Researcher: The target is a bacterial MORN repeat variant: MSPEPIPSSAAPDGAPVASPVSSPVSRVDHYANGQTKASGSTLDGELHGEWEWFRTDGTLMRTGEFDRGRQIGVWRTWARDGSLVKETLFH

The starting nanobody, numbered sequentially along its chain, is: EVQLVESGGGVVQPGGSLRLSCAASGFTFSNYLMYWYRQAAGIERELIATITPLGRAKYVDSVKGRFTISRDNSENTMYLQMNSLRAEDTGLYYCARPKTNSPSLKYWGQGTLVTVSS

Predicted structure:
């Protein structure tokens, strides 16, 4: 019978410190007049998750998603009346 | 014509809950940022929550964790779920929509009264 392998006990001195889990941070950008221009999140300072852009009249202009600064998924441009103007898929 | 009609206000004990509704008509509701404001006696209207067309919410610190804004774009309705109500939450609650010609101007509803009695 072969002996069981001996597990390594060479863990470093001191318990490993778990890395903090990054979480997205909410971000709202404004026009000079204080109205909402864009709303979404950042992760480690990069654009991340779903983002929305607005005109000065408060209507939705553009939607899309980032993965740490990279455009992903479906991006849409909306007319003032709410109709879809353009749709682009990013991989 | 833009119309906003609030409902669901009432009298509630401290620690209680209420759900407010804002029925919207006369515009493409699903395309607009929407707001909840409140006004206590003798105080200017206070913005308390915003919600984007995709449902991203922002709150002032005094209501964060207790109030939840939501919307149903298919029903042209916005909601405010108010939990853990306190006496200082007493006031008139208004929904509002941005107006195109001025950042300070909004379309307003008539308000719904919330009274938190101790």
């Amino acid at each position: 019978m072969s002996p069981e392998p001996i597990p390594s006990s060479a863990a470093p001195d001191g318990a490993p410190v778990a890395s903090p889990v990054s979480s997205p941070v909410s971000r709202v950008d404004h026009y000079a007049n204080g109205q909402t221009k864009a709303s979404g999140s950042t992760l480690d300072g990069e654009l991340h998750g779903e983002w929305e852009w607005f005109r000065t009249d408060g209507t939705l202009m553009r939607t899309g998603e980032f993965d740490r600064g990279r455009q992903i998924g479906v991006w849409r441009t909306w007319a003032r009346d709410g109709s879809l103007v353009k749709e682009t898929l990013f991989h | 014509e833009v119309q906003l009609v609030e409902s669901g206000g009432g009298v509630v004990q401290p620690g209680g809950s209420l759900r407010l509704s804002c029925a919207a008509s006369g515009f493409t509701f699903s395309n607009y940022l929407m707001y909840w404001y409140r006004q206590a006696a003798g105080i200017e209207r206070e913005l308390i929550a915003t919600i984007t067309p995709l449902g991203r919410a922002k709150y002032v610190d005094s209501v964060k964790g207790r109030f939840t804004i939501s919307r149903d774009n298919s029903e042209n309705t916005m909601y405010l779920q108010m939990n853990s109500l306190r006496a200082e939450d007493t006031g008139l609650y208004y929904c509002a929509r941005p107006k195109t010609n001025s950042p300070s101007l909004k379309y307003w509803g008539q308000g719904t009264l919330v009274t938190v009695s101790s």

Modeller: All structures and binding outcomes here are computational estimates, and none has been measured.

Researcher: What does p.Arg56Ile, in the binder's CDR2, do in the first round?

Modeller: It is predicted to destabilize the complex. Arg56 hydrogen-bonds to target Ser26, Ser39, Ser41 and the Gly40 backbone. Isoleucine's side chain cannot make such bonds, which probably explains the loss, though the variant has no reliable modelled position.

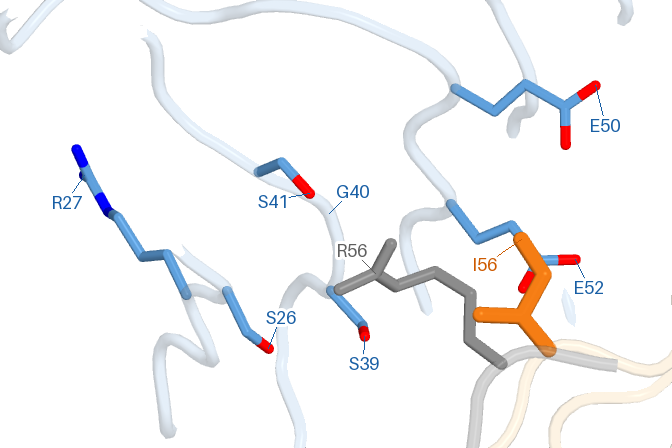
Binder p.Arg56Ile is shown near target Ser26, Ser39, Gly40 and Ser41, with the old side chain gray, the new one orange and target residues blue. Here and below, any dashes link polar atoms that lie close in one sampled model; only those that persist from model to model count as bonds in the text.

Researcher: And p.Thr52Asn, also in CDR2?

Modeller: That comes out behind in the prediction. Thr52 hydrogen-bonds to target Glu52 and rests against it and Phe54. Asparagine's placement is uncertain, but its longer polar side chain may fit this strand surface less well.

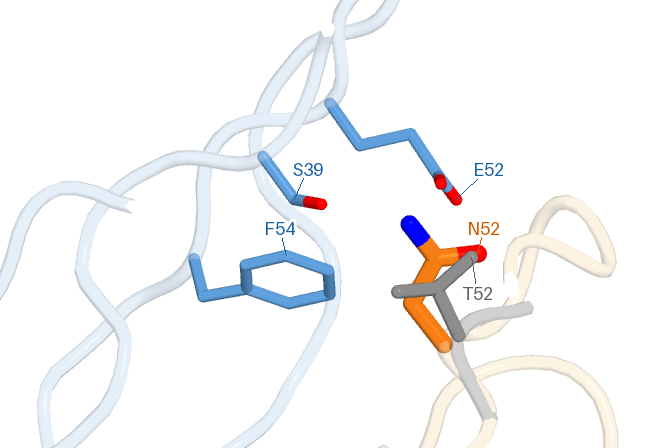
Binder p.Thr52Asn is overlaid on the earlier pose beside target Ser39, Glu52 and Phe54.

Researcher: What about p.Thr28Asp in CDR1 with p.Pro53Thr in CDR2?

Modeller: The pair gives a predicted loss. Thr28 hydrogen-bonds to the backbone of target Asp81, while Pro53 lies against target Phe54 and Leu60. Charge repulsion or poorer hydrophobic packing could be responsible, but the mutations come together and their new contacts are unclear.

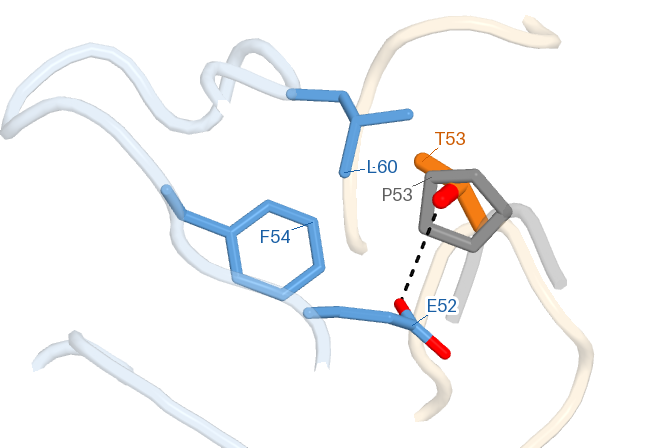
Binder p.Pro53Thr is shown with target Glu52, Phe54 and Leu60.

Researcher: How does p.Thr100Gly in CDR3 fare?

Modeller: It brings a large predicted gain and joins the working design. Thr100 only grazes target Asp57, and glycine just brushes Thr56 and Asp57. Elsewhere, binder Asn101 gains a hydrogen bond to the Asp57 backbone, while binder Asn31 loses its packing against target Leu60. Glycine's flexibility may let the loop settle more comfortably.

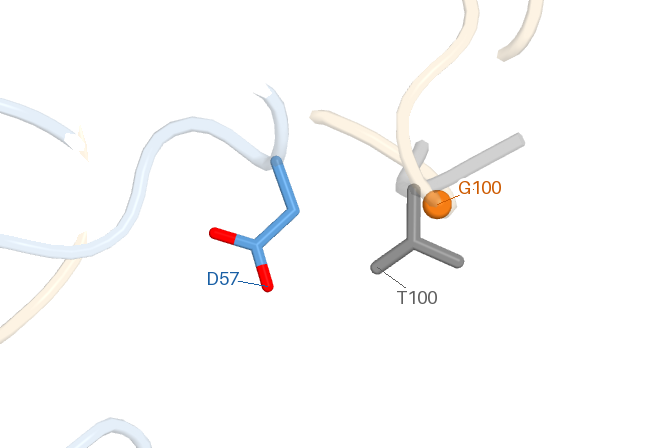
Binder p.Thr100Gly appears beside target Asp57.

Researcher: What happens with p.Asn31Asp in CDR1 and p.Pro103Tyr in CDR3?

Modeller: They are predicted to be very damaging. Asn31 hydrogen-bonds to the target backbone at Leu60 and Arg80, and Pro103 sits against target Asn33 and Gln35. No dependable pose emerges. Aspartate lacks asparagine's donor group and tyrosine adds bulk, so either could contribute.

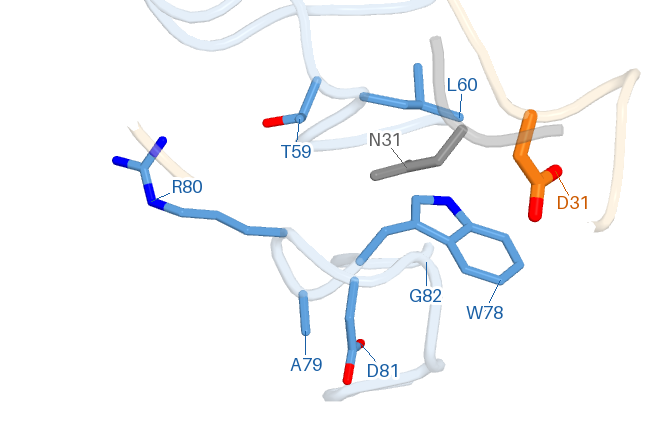
Binder p.Asn31Asp is shown near target Leu60, Arg80, Asp81 and Gly82.

Researcher: And p.Asn31Thr together with p.Thr52Tyr?

Modeller: That variant falls far behind in the prediction, and its docking is uncertain. Threonine may be too short to reproduce Asn31's bonds to the target backbone, while tyrosine may crowd the space by target Glu52 and Phe54. This round cannot separate them.

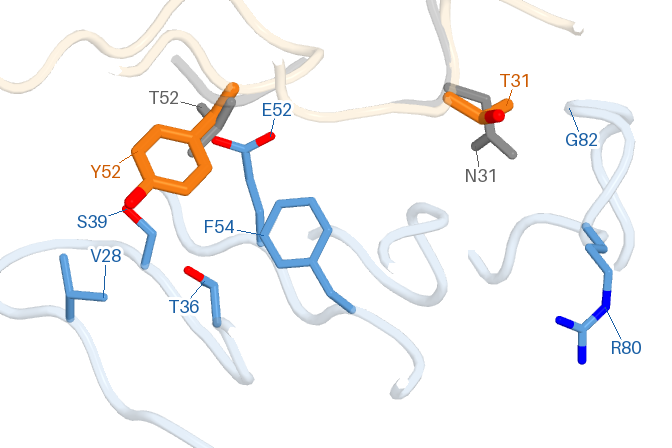
Binder p.Asn31Thr and p.Thr52Tyr appear with target Glu52, Phe54, Arg80 and Gly82.

Researcher: What comes of p.Tyr32Arg in CDR1 with p.Pro103Asn?

Modeller: Together they are predicted to stabilize the complex, and both enter the working design. Tyr32 rests on target Thr59. Arginine keeps that contact, adds Gly58, and engages Asp57 through a salt bridge and a hydrogen bond to its backbone. Asn103 retains proline's contact with target Gln35 but not Asn33. Binder Thr28 and Asn101 lose their bonds to the Asp81 and Asp57 backbones, respectively. A positive charge plausibly suits the acidic target loop, but neither mutation can take the credit alone.

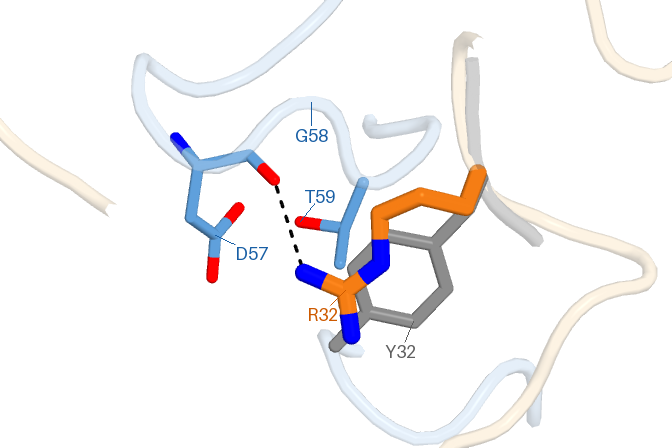
Binder p.Tyr32Arg is shown with target Asp57, Gly58 and Thr59.

Researcher: How about p.Pro98Thr and p.Gly100Leu, both in CDR3?

Modeller: The predicted loss is large. Pro98 lies against target Asp57 and Gly58, and the Gly100 backbone now hydrogen-bonds to target Gln35. Replacing both a rigid proline and a flexible glycine may reshape the loop, although the variant cannot be placed with confidence.

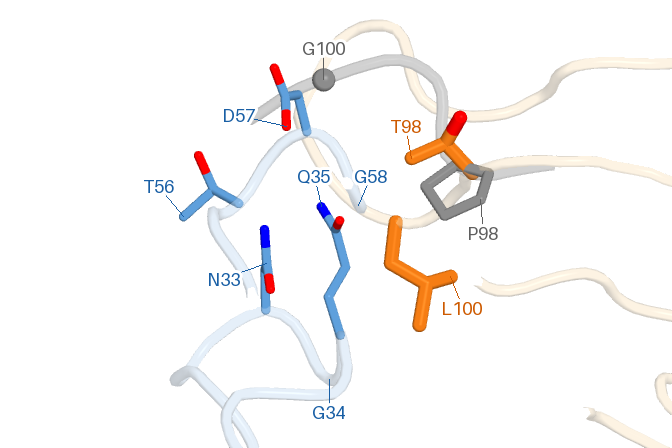
Binder p.Pro98Thr and p.Gly100Leu appear near target Gln35, Asp57 and Gly58.

Researcher: What if p.Asn103Pro restores the starting residue there?

Modeller: It is predicted to destabilize the complex greatly. Proline touches target Asn33, whereas asparagine touches Gln35. That small shift hardly explains so large an effect, but the result suggests that Asn103 matters alongside Arg32.

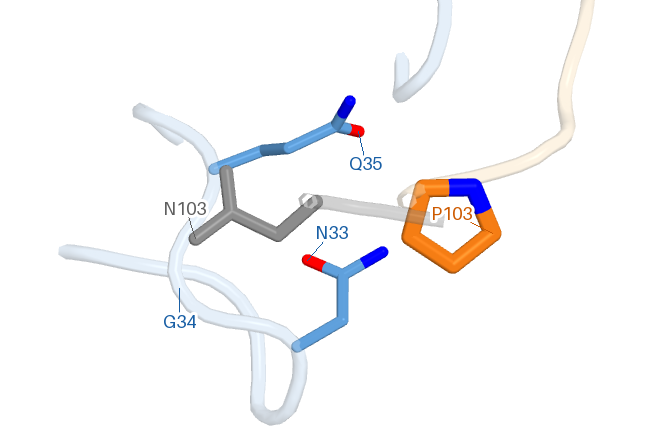
Binder p.Asn103Pro is shown beside target Asn33, Gly34 and Gln35.

Researcher: How does p.Arg56Ile behave in the current working design?

Modeller: Here it is predicted to be severely damaging. Arg56 now hydrogen-bonds to target Ser41 and the backbones of Gly40 and Glu50, while lying along Ser39 and Gly40. Isoleucine's contacts are unresolved, but a short hydrocarbon presumably cannot satisfy this polar patch.

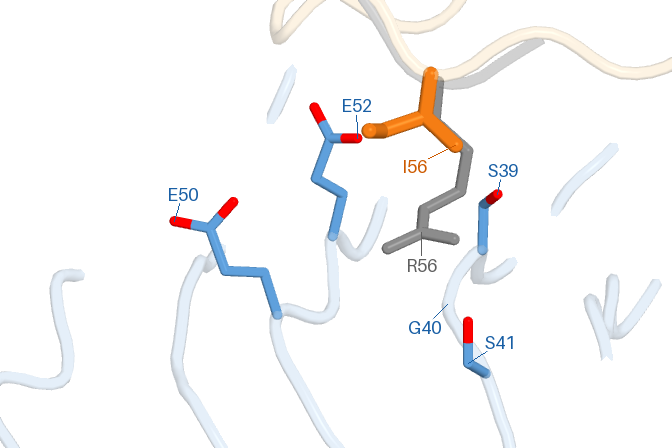
Binder p.Arg56Ile is overlaid on the earlier pose near target Gly40, Ser41 and Glu50.

Researcher: And p.Arg56Tyr?

Modeller: It produces a large predicted loss, with no trustworthy pose. Tyrosine offers size and a hydroxyl, but its rigid ring probably cannot reach the several acceptors that arginine's flexible, many-donor side chain serves.

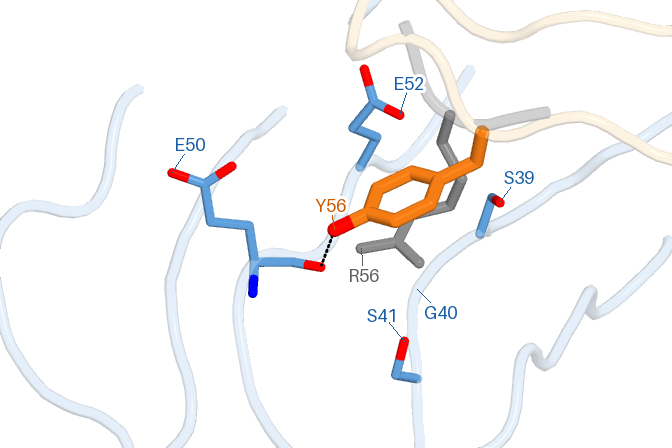
Binder p.Arg56Tyr appears with target Ser39, Gly40, Ser41 and Glu50.

Researcher: What does p.Asn31Ala do by itself?

Modeller: It comes out far behind in the prediction. Alanine keeps the backbone-to-backbone bond with target Leu60 but loses the Arg80 bond and Gly82 contact. Binder Arg32 also loses its salt bridge and Thr59 contact, and binder Leu33 its backbone bond to target Gly58. New contacts at binder Thr28, Leu54 and Arg56 do not compensate. The asparagine side chain seems to hold CDR1 in register.

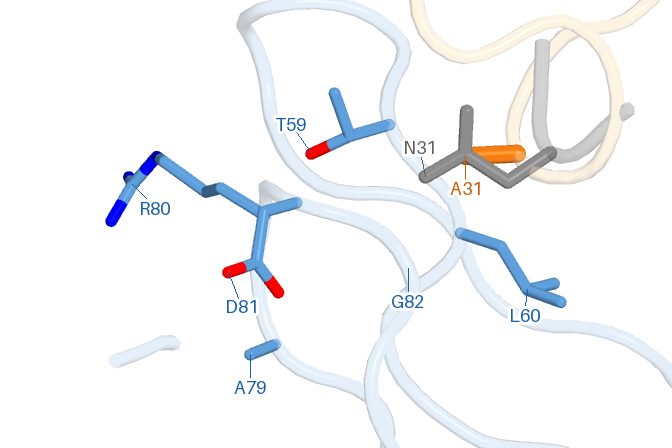
Binder p.Asn31Ala is shown near target Leu60, Arg80 and Gly82.

Researcher: What about p.Asn101Tyr in CDR3?

Modeller: It is predicted to be tolerated, with essentially no change, so the working design keeps Asn101. Either residue bonds to target Asn33 through its backbone, which may explain the tolerance. Tyrosine adds contact with target Thr56, while binder Asn103 loses contact with Gln35.

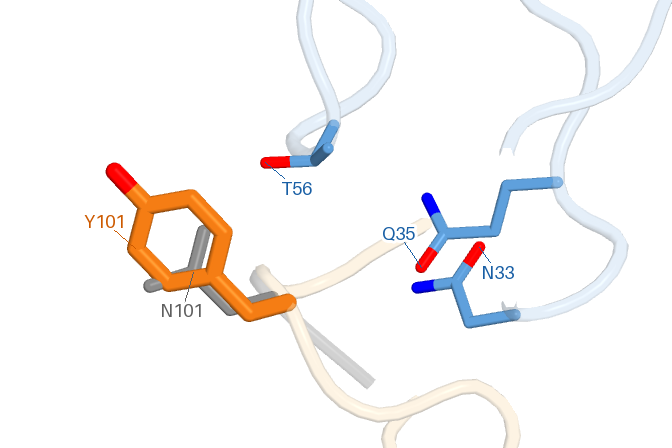
Binder p.Asn101Tyr appears beside target Asn33, Gln35 and Thr56.

Researcher: How does p.Leu54His in CDR2 fare?

Modeller: The prediction is a loss. Histidine preserves leucine's backbone hydrogen bond and packing with target Glu52, and also reaches Thr63. The contacts do not explain this outcome.

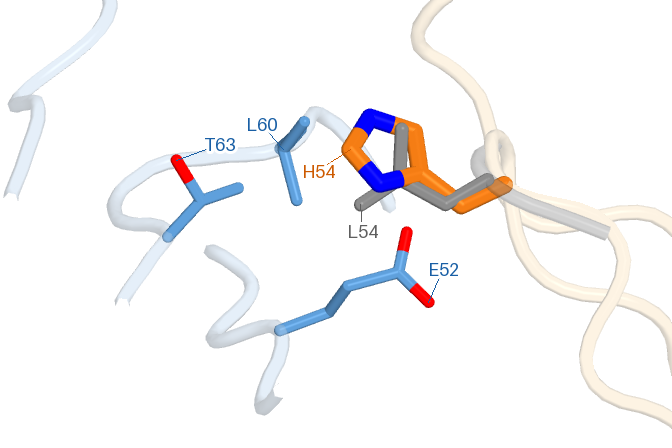
Binder p.Leu54His is shown with target Glu52, Leu60 and Thr63.

Researcher: What follows from p.Arg56Val?

Modeller: Valine is predicted to destabilize the complex strongly. Its position is uncertain, but it has neither arginine's reach nor its donors, so the bonds to target Gly40, Ser41 and Glu50 are probably forfeited.

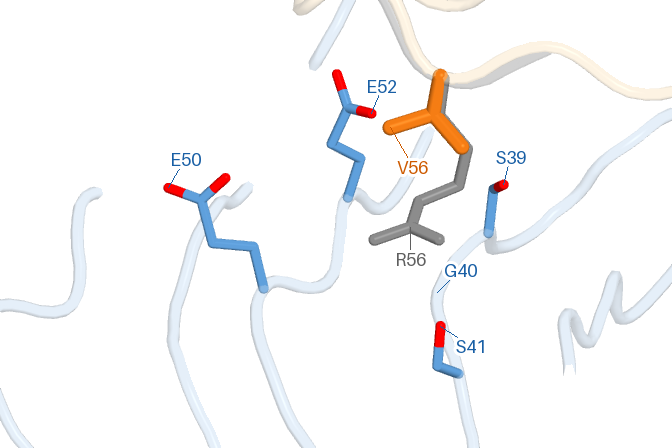
Binder p.Arg56Val is overlaid on the earlier pose beside target Gly40, Ser41 and Glu50.

Researcher: And p.Asn31Asp combined with p.Arg32Tyr?

Modeller: They give a large predicted loss, and the new arrangement is unresolved. Tyrosine cannot form Arg32's salt bridge to target Asp57, and aspartate would put a negative charge near target Asp81, where Asn31 bonds to the Arg80 backbone. Their separate shares are unknown.

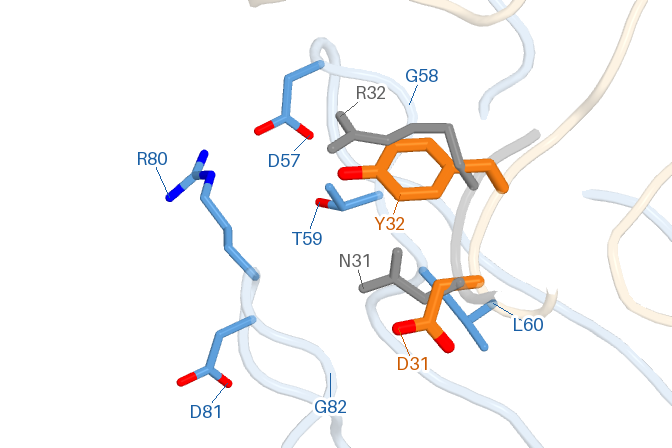
Binder p.Asn31Asp and p.Arg32Tyr appear with target Asp57, Leu60, Arg80 and Asp81.

Researcher: What does p.Thr28Asn do in CDR1?

Modeller: It comes out behind in the prediction. Thr28 now only skims target Asp81, whereas asparagine hydrogen-bonds to that residue's backbone. The added bond leaves the loss unexplained.

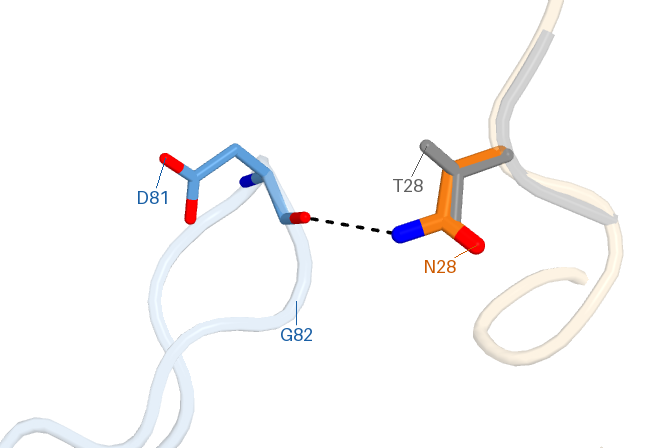
Binder p.Thr28Asn is shown beside target Asp81 and Gly82.

Researcher: How about p.Arg56Lys with p.Arg97Gln in CDR3?

Modeller: The pair is predicted to be highly damaging. Lysine touches target Glu50 but makes none of Arg56's hydrogen bonds. Arg97 grazes target Asp57, while glutamine has no consistent contact. Binder Arg32 loses its salt bridge, and both it and Leu33 stop packing against target Gly58. Positive charge alone may be insufficient at position 56, though the other mutation could contribute.

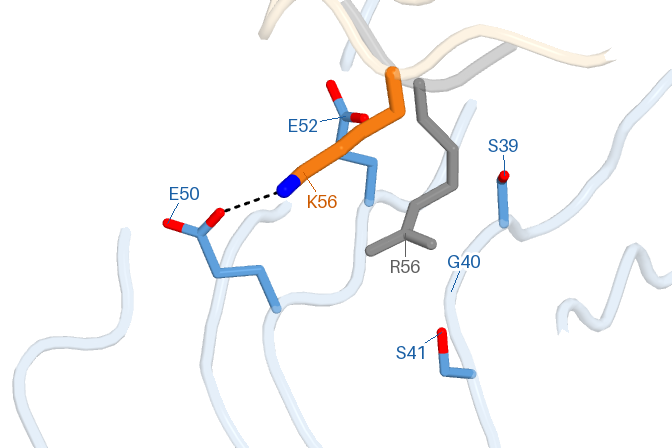
Binder p.Arg56Lys appears near target Ser39, Gly40, Ser41 and Glu50.

Researcher: What happens with p.Thr52Val and p.Asn101Tyr?

Modeller: That variant lands far behind in the prediction. Valine still rests against target Glu52 and Phe54 but loses the Glu52 hydrogen bond, while Tyr101 keeps its backbone bond to target Asn33. Binder Pro53 and Asn103 lose contact with target Leu60 and Gln35, respectively. Since p.Asn101Tyr alone is tolerated, threonine's missing hydroxyl is the likelier cause.

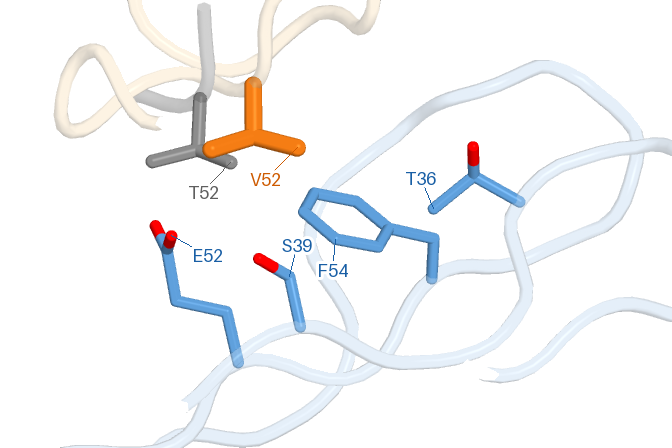
Binder p.Thr52Val is shown with target Thr36, Ser39, Glu52 and Phe54.

Researcher: Which design ranks highest overall?

Modeller: The working design carrying p.Tyr32Arg, p.Thr100Gly and p.Pro103Asn. It comes out far ahead of the start in the prediction, with a moderately confident interface. Its sequence is: EVQLVESGGGVVQPGGSLRLSCAASGFTFSNRLMYWYRQAAGIERELIATITPLGRAKYVDSVKGRFTISRDNSENTMYLQMNSLRAEDTGLYYCARPKGNSNSLKYWGQGTLVTVSS

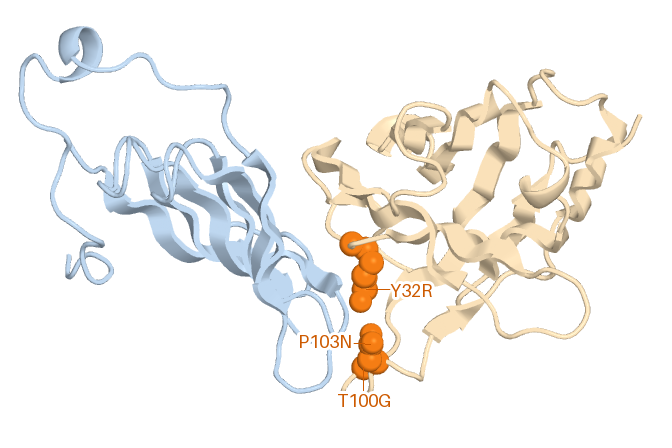
The final complex shows the target in pale blue and the binder in pale orange, with side chains that differ from the start as orange spheres.

Researcher: So what does this target want from a binder?

Modeller: The predictions favor well-placed hydrogen bonds, many to the target's backbone, around a small hydrophobic patch. In CDR1, they favor the neutral amide of Asn31 by target Arg80, and the positive Arg32 by target Asp57, at least when paired with binder Asn103. Binder Leu33 and Pro53 provide nonpolar cover around target Phe54 and Leu60, though neither is varied alone.

In CDR2, they favor Thr52's small, hydroxyl-bearing side chain against target Glu52, and Arg56's reach and donors for target Gly40, Ser41 and Glu50. In CDR3, they favor glycine at 100 and asparagine at 103, with Pro98 retained, while position 101 accepts tyrosine.

They argue against hydrophobic or aromatic replacements for Arg56, removing Asn31's amide or Thr52's hydroxyl, and restoring proline at 103. Extra contacts alone are a poor guide, since His54 and Asn28 both add to the binder's interface and still give predicted losses.